Tuning a minibinder against the mutator protein MutT

This site on the mutator protein MutT from Bacillota posed a problem of mixed chemistry. Its loops, strands and helical surface placed aromatic rings and prolines among charged and polar groups, so a binder had to cover nonpolar surface without leaving polar atoms stranded.

The target sequence was: MDYRYCPYCGTPLVTKTDKEPPCLYCPHCEKFLYRNPMAAVAGIVLNDTGAILLVQRAAGETYPGKWCIPCGHIEWGEDIRAALVREMAEETGLAVTAERIYEVESNFHQPAALSVGCWFMCTVTGGDLQASDDAADARYFHYRYLPELAFPTDRMVLNKLFYQGLLA

The starting binder, 74 residues long, was: RRRDIPIGDSAEDSHERYLYALELLMDIFEEGPDADTSEAREVLARLSPAELQLAYNFFSVRSIEAAELLEEFL

In silico complex, binder last:
Amino acid sequence: MDYRYCPYCGTPLVTKTDKEPPCLYCPHCEKFLYRNPMAAVAGIVLNDTGAILLVQRAAGETYPGKWCIPCGHIEWGEDIRAALVREMAEETGLAVTAERIYEVESNFHQPAALSVGCWFMCTVTGGDLQASDDAADARYFHYRYLPELAFPTDRMVLNKLFYQGLLA
Amino acid sequence: RRRDIPIGDSAEDSHERYLYALELLMDIFEEGPDADTSEAREVLARLSPAELQLAYNFFSVRSIEAAELLEEFL
Repeated sequence: MDYRYCPYCGTPLVTKTDKEPPCLYCPHCEKFLYRNPMAAVAGIVLNDTGAILLVQRAAGETYPGKWCIPCGHIEWGEDIRAALVREMAEETGLAVTAERIYEVESNFHQPAALSVGCWFMCTVTGGDLQASDDAADARYFHYRYLPELAFPTDRMVLNKLFYQGLLA
Repeated sequence: RRRDIPIGDSAEDSHERYLYALELLMDIFEEGPDADTSEAREVLARLSPAELQLAYNFFSVRSIEAAELLEEFL
């Protein structure tokens, strides 16, 4: 969604087309307003049988009832691994270590809210699995029994995990 | 098997139509040159120019087949 007014002075923004891509500009402040994608993290947790942890999106969320790899946005000033640990605890009740980045993808499934997502391989270090926050349910699935997914980027990640022999 | 394509003007219908288009394009990406594109064409014809461009930006670096299909609507 495009900003319409300058956040500093309230003057209507104009689009300057002498840049590629075109940029929003406040003629009063003489400043460009850049639009950047949000930053997001997702946690890949595989159990001893090769099933992956997914969460079901709650009725009040976008894509209600569909399933996704547990995920959330990085807050301003938050370390990326700290964000992953926080989101996993909030959505699943699990304490995890963010081991390594598995995949980075553009999330273009919400045109008004574009993001870059980082999927981490995680190790569970504690906690008890309990869906909470914006998640209606949390369960492990084998690849054959994957539920309806919310995001095409998760579909790509899950397929990669399967073809690499990590997801069974 | 074909899903019913939302045809309404509501924001929810438009968003659901876009998501369905992405699913069909993912199917084409995964199946490759032999993919059936007929249902995708029906849905893509109903997307906005902005939605088509965004889908193209995603698939153009991933799938020759999906990218070529999207180019027909851009």

All structures and binding effects described here were inferred by computation, not observed in experiments. Each mutant was built from the working design, meaning the best binder so far, and compared with it.

Computationally, the binder carrying M26Q bound less favorably than the starting design. In binder helix 1, M26 lay against target P152, R155 and M156. Glutamine kept the latter two contacts but lost the proline, and its polar amide probably suited this largely nonpolar patch less well. Methionine was retained.

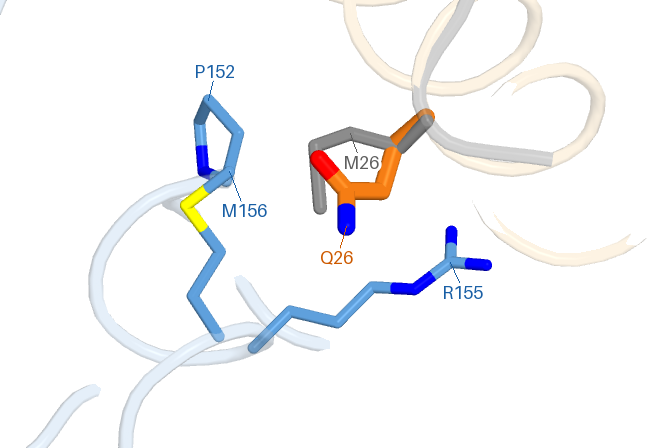
M26Q is shown with target P152, R155 and M156, with the old side chain gray, the new one orange and target residues blue. Dashes in these pictures mark polar contacts in a single prediction; the text follows the consensus of the predictions, so the two can differ.

In the computational screen, E23W was predicted to strengthen binding. The helix 1 glutamate had sat near another negative charge, target E148, whereas tryptophan spread across target L149, F151, P152 and R155. Relief of repulsion and added burial may both have helped. Binder L19 also gained contact with target P152, while binder M26 lost target R155. This mutant became the working design.

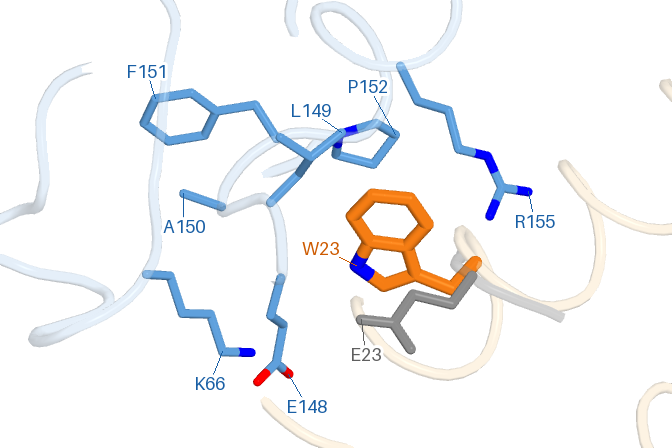
E23W is shown with target residues including E148, L149, F151, P152 and R155.

Judged against the working design, H15L conferred greatly diminished predicted binding. H15, in helix 1, had hydrogen-bonded to target Y63 and rested against both that ring and target Q110. Leucine cannot form such a bond, a plausible cause, although the mutant could not be placed reliably enough to inspect its contacts.

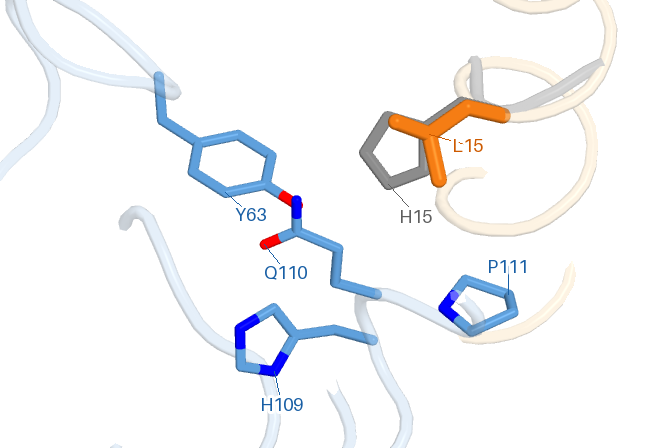
H15L is laid onto the earlier design's pose beside target Y63, H109, Q110 and P111.

Together, H15F and F58R seemed highly unfavorable to modelled binding, and no dependable binding geometry emerged. Phenylalanine kept a ring at position 15 but lacked histidine's hydrogen-bonding nitrogens. In helix 3, arginine put a charge where F58 had met the nonpolar target residues F108 and M156. Either mutation could have been responsible.

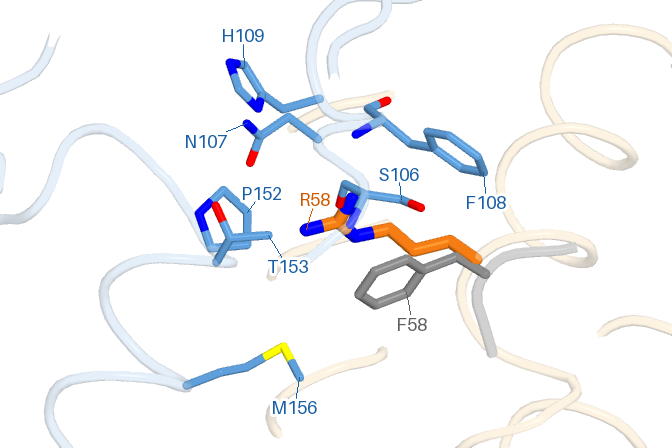
F58R is laid onto the earlier design's pose near target F108, P152, T153 and M156.

The E30R mutant, built from the working design, was the weaker predicted binder. In helix 1, E30 had formed a salt bridge with target R155 and a hydrogen bond with target N159. Arginine lost both and brought its own positive charge near R155, presumably turning attraction into repulsion.

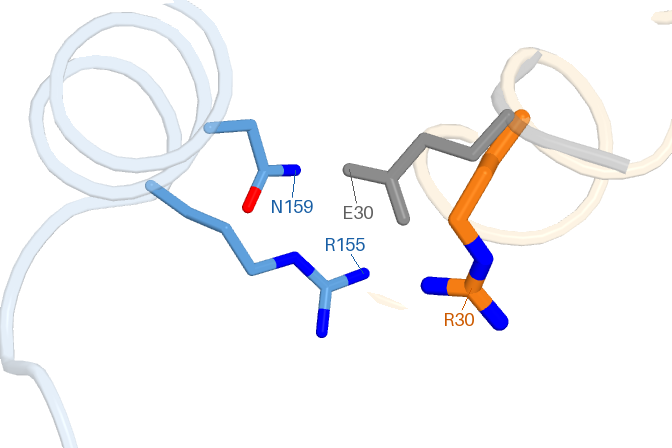
E30R is shown with target R155 and N159.

Mutant D27N behaved in the model as a compromised binder. D27, a helical turn from binder E30, had also paired with target R155. Asparagine, similar in shape but neutral, replaced that salt bridge with a hydrogen bond, suggesting that the charge itself mattered.

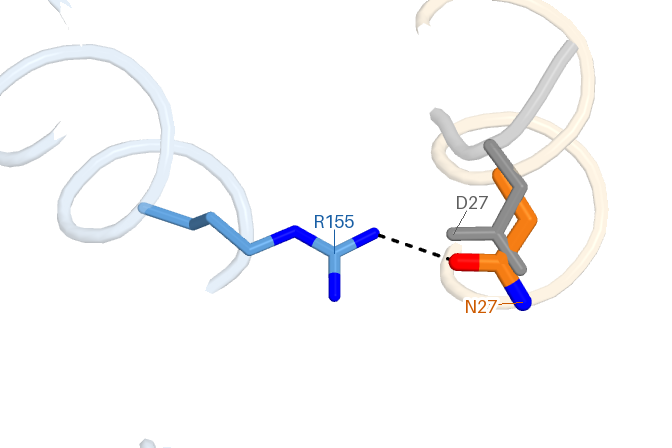
D27N is shown with target R155.

Computationally, the binder carrying D27E and E30V bound far less favorably than the working design. One mutation lengthened an acid paired with target R155, while the other removed the acid that engaged both R155 and target N159. This may have dismantled the polar network, but the predicted complex was too uncertain to tell.

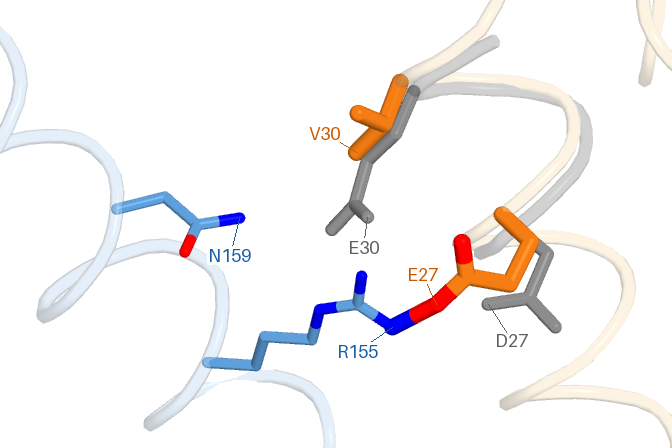
D27E and E30V are shown with target R155 and N159.

In the screen, F58V was predicted to weaken binding. From helix 3, the phenylalanine had spanned target F108 and M156, whereas valine reached only F108. Being nonpolar was apparently not enough here without the size to bridge both residues.

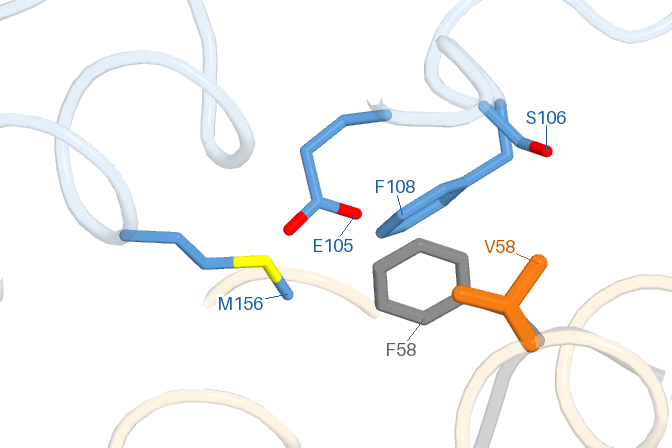
F58V is shown with target E105, S106, F108 and M156.

Against the working design, L19Y combined with W23E conferred diminished predicted binding. In helix 1, L19 had touched target Y63 and P152. Tyrosine met target Y63, K66 and A150 and hydrogen-bonded to the target L149 backbone. The restored glutamate, however, only grazed target K66, L149 and R155. Losing tryptophan's broad contact was the likely cost, given the earlier E23W result.

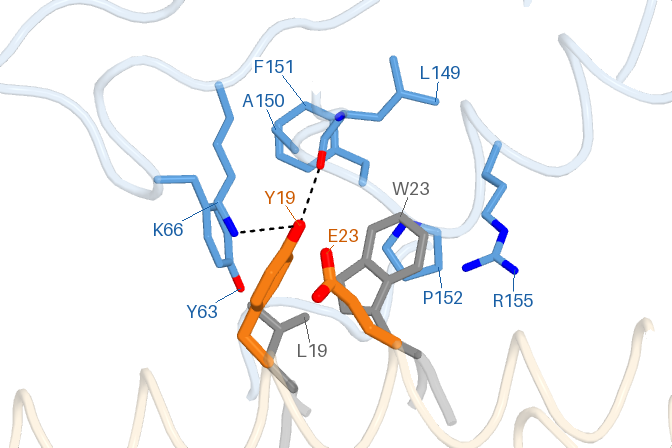
L19Y and W23E are shown with target residues including Y63, K66, L149, A150 and R155.

W23F, placed in the working design, seemed largely inconsequential for computed binding. Phenylalanine covered the same target residues as tryptophan, plus A150, so a smaller aromatic ring apparently sufficed. Binder H15 lost its hydrogen bond to target Y63 and its contact with target Q110, a warning that this bond alone might not explain the histidine's importance. W23 was kept.

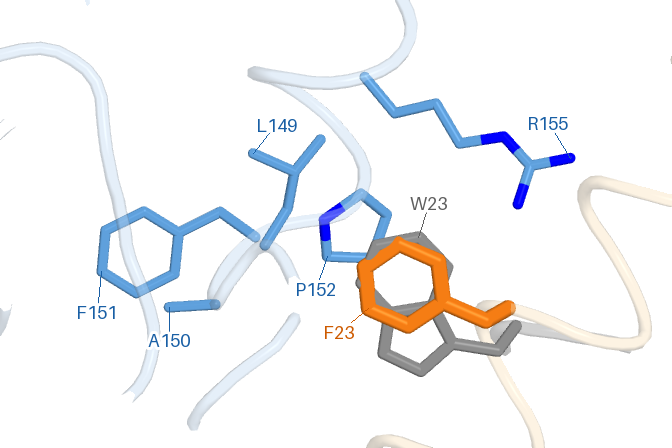
W23F is shown with target L149, A150, F151, P152 and R155.

The E30N mutant was predicted to be a weaker binder than the working design. The shorter, neutral asparagine lost the salt bridge to target R155 and only brushed target N159. As with E30R, the result pointed to a need for an acid long enough to reach both partners.

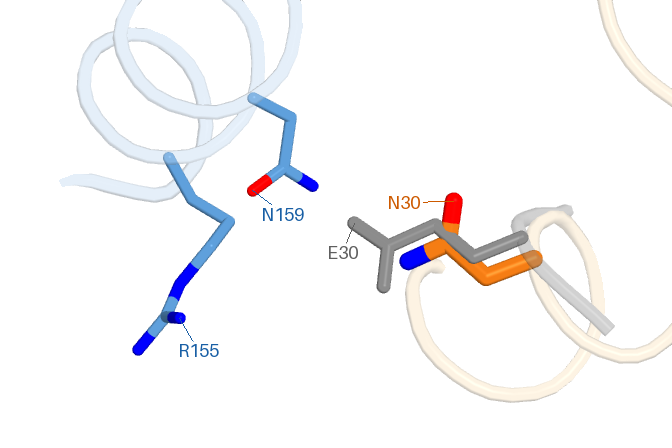
E30N is shown with target R155 and N159.

The mutant with L19Q and M26R behaved computationally as a severely compromised binder, with no trustworthy placement on the target. L19 had covered target Y63 and P152, and M26 target P152 and M156. Burying an amide and a charge there was probably costly, especially near target R155, though the two effects could not be separated.

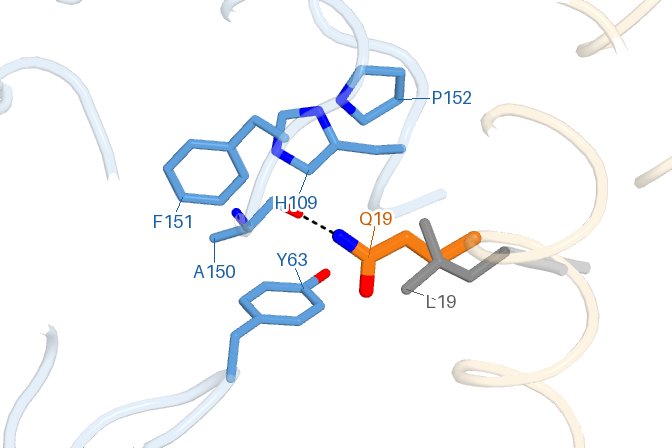
L19Q is shown with target Y63, H109, A150, F151 and P152.

Computationally, the binder carrying L19Y alone bound more favorably than the working design. Tyrosine kept contact with target Y63, exchanged target P152 for A150, and hydrogen-bonded to the A150 backbone. It plausibly helped by adding a polar anchor while keeping a broad nonpolar face. In the earlier pairing, W23E had apparently masked this benefit. L19Y joined E23W in the working design.

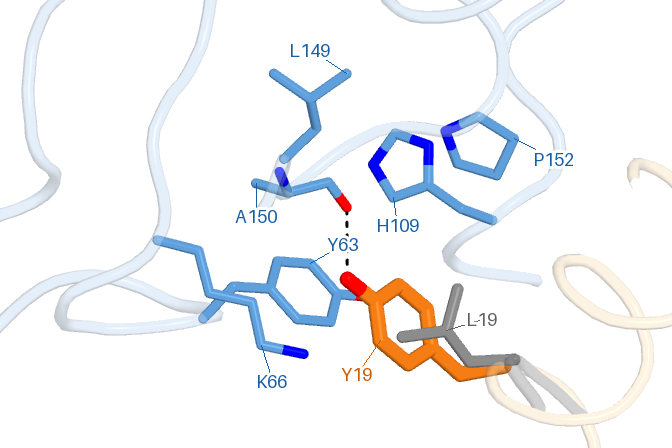
L19Y is shown with target residues including Y63, H109, A150 and P152.

Judged against this working design, L54Y with F58S conferred sharply diminished predicted binding and left the mode of binding unresolved. In helix 3, L54 had nestled among target F108, P111 and L114, while F58 met target S106, F108, T153 and M156. Tyrosine may have crowded the first patch, and serine may have left the second uncovered.

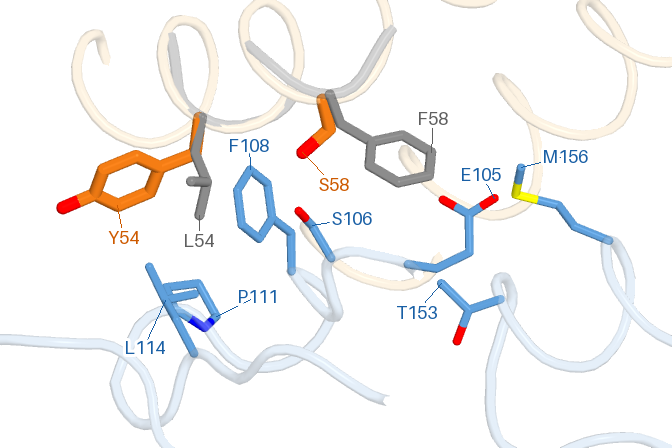
L54Y and F58S are laid onto the earlier design's pose near target F108, P111, L114 and M156.

L22F and L54I, introduced together, seemed favorable to modelled binding. In helix 1, L22 had touched only target H109, whereas phenylalanine also reached target F108 and P152. Isoleucine at 54 kept target F108 and P111 but lost L114. Elsewhere, binder Y19 and R62 lost nonpolar contacts with target A150 and M156, respectively, and binder R3 approached the similarly charged target K66. The added aromatic contacts may have outweighed these costs, but neither mutation was tested alone. Both were carried forward.

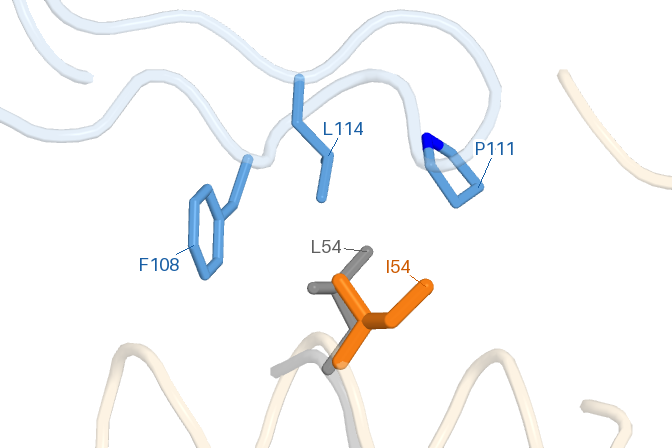
L54I is shown with target F108, P111 and L114.

The best design overall carried L19Y, L22F, E23W and L54I. It had a confidently modelled interface and was predicted to bind far better than the start.

Its sequence was: RRRDIPIGDSAEDSHERYYYAFWLLMDIFEEGPDADTSEAREVLARLSPAELQIAYNFFSVRSIEAAELLEEFL

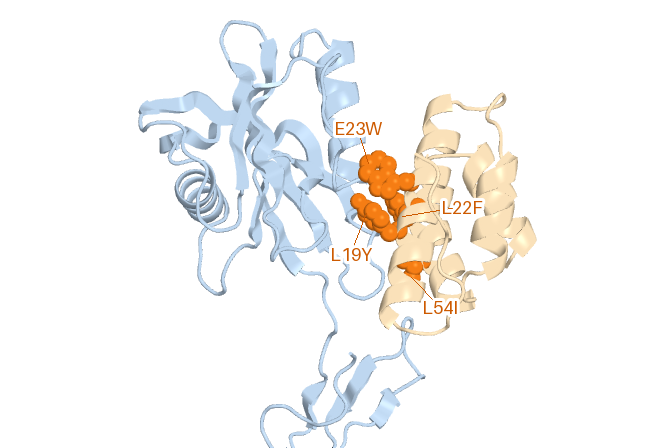
The final complex is shown with the target pale blue, the binder pale orange and side chains that differ from the start as orange spheres.

For this target, the predictions favored an aromatic-rich face on binder helix 1: tyrosine at 19 against target Y63 and the A150 backbone, and tryptophan or phenylalanine at 23 over target L149, F151, P152 and R155. Around these, they favored histidine at 15 beside target Y63, methionine at 26 on target P152 and M156, and the acids D27 and E30 facing target R155. Target F108 was best covered by a large nonpolar residue, phenylalanine, at binder position 58, along with the binder pair F22 and I54. The predictions argued against replacing H15 with a nonpolar residue, placing an acid at 23, making 26 polar, shrinking 58, or removing either negative charge beside target R155.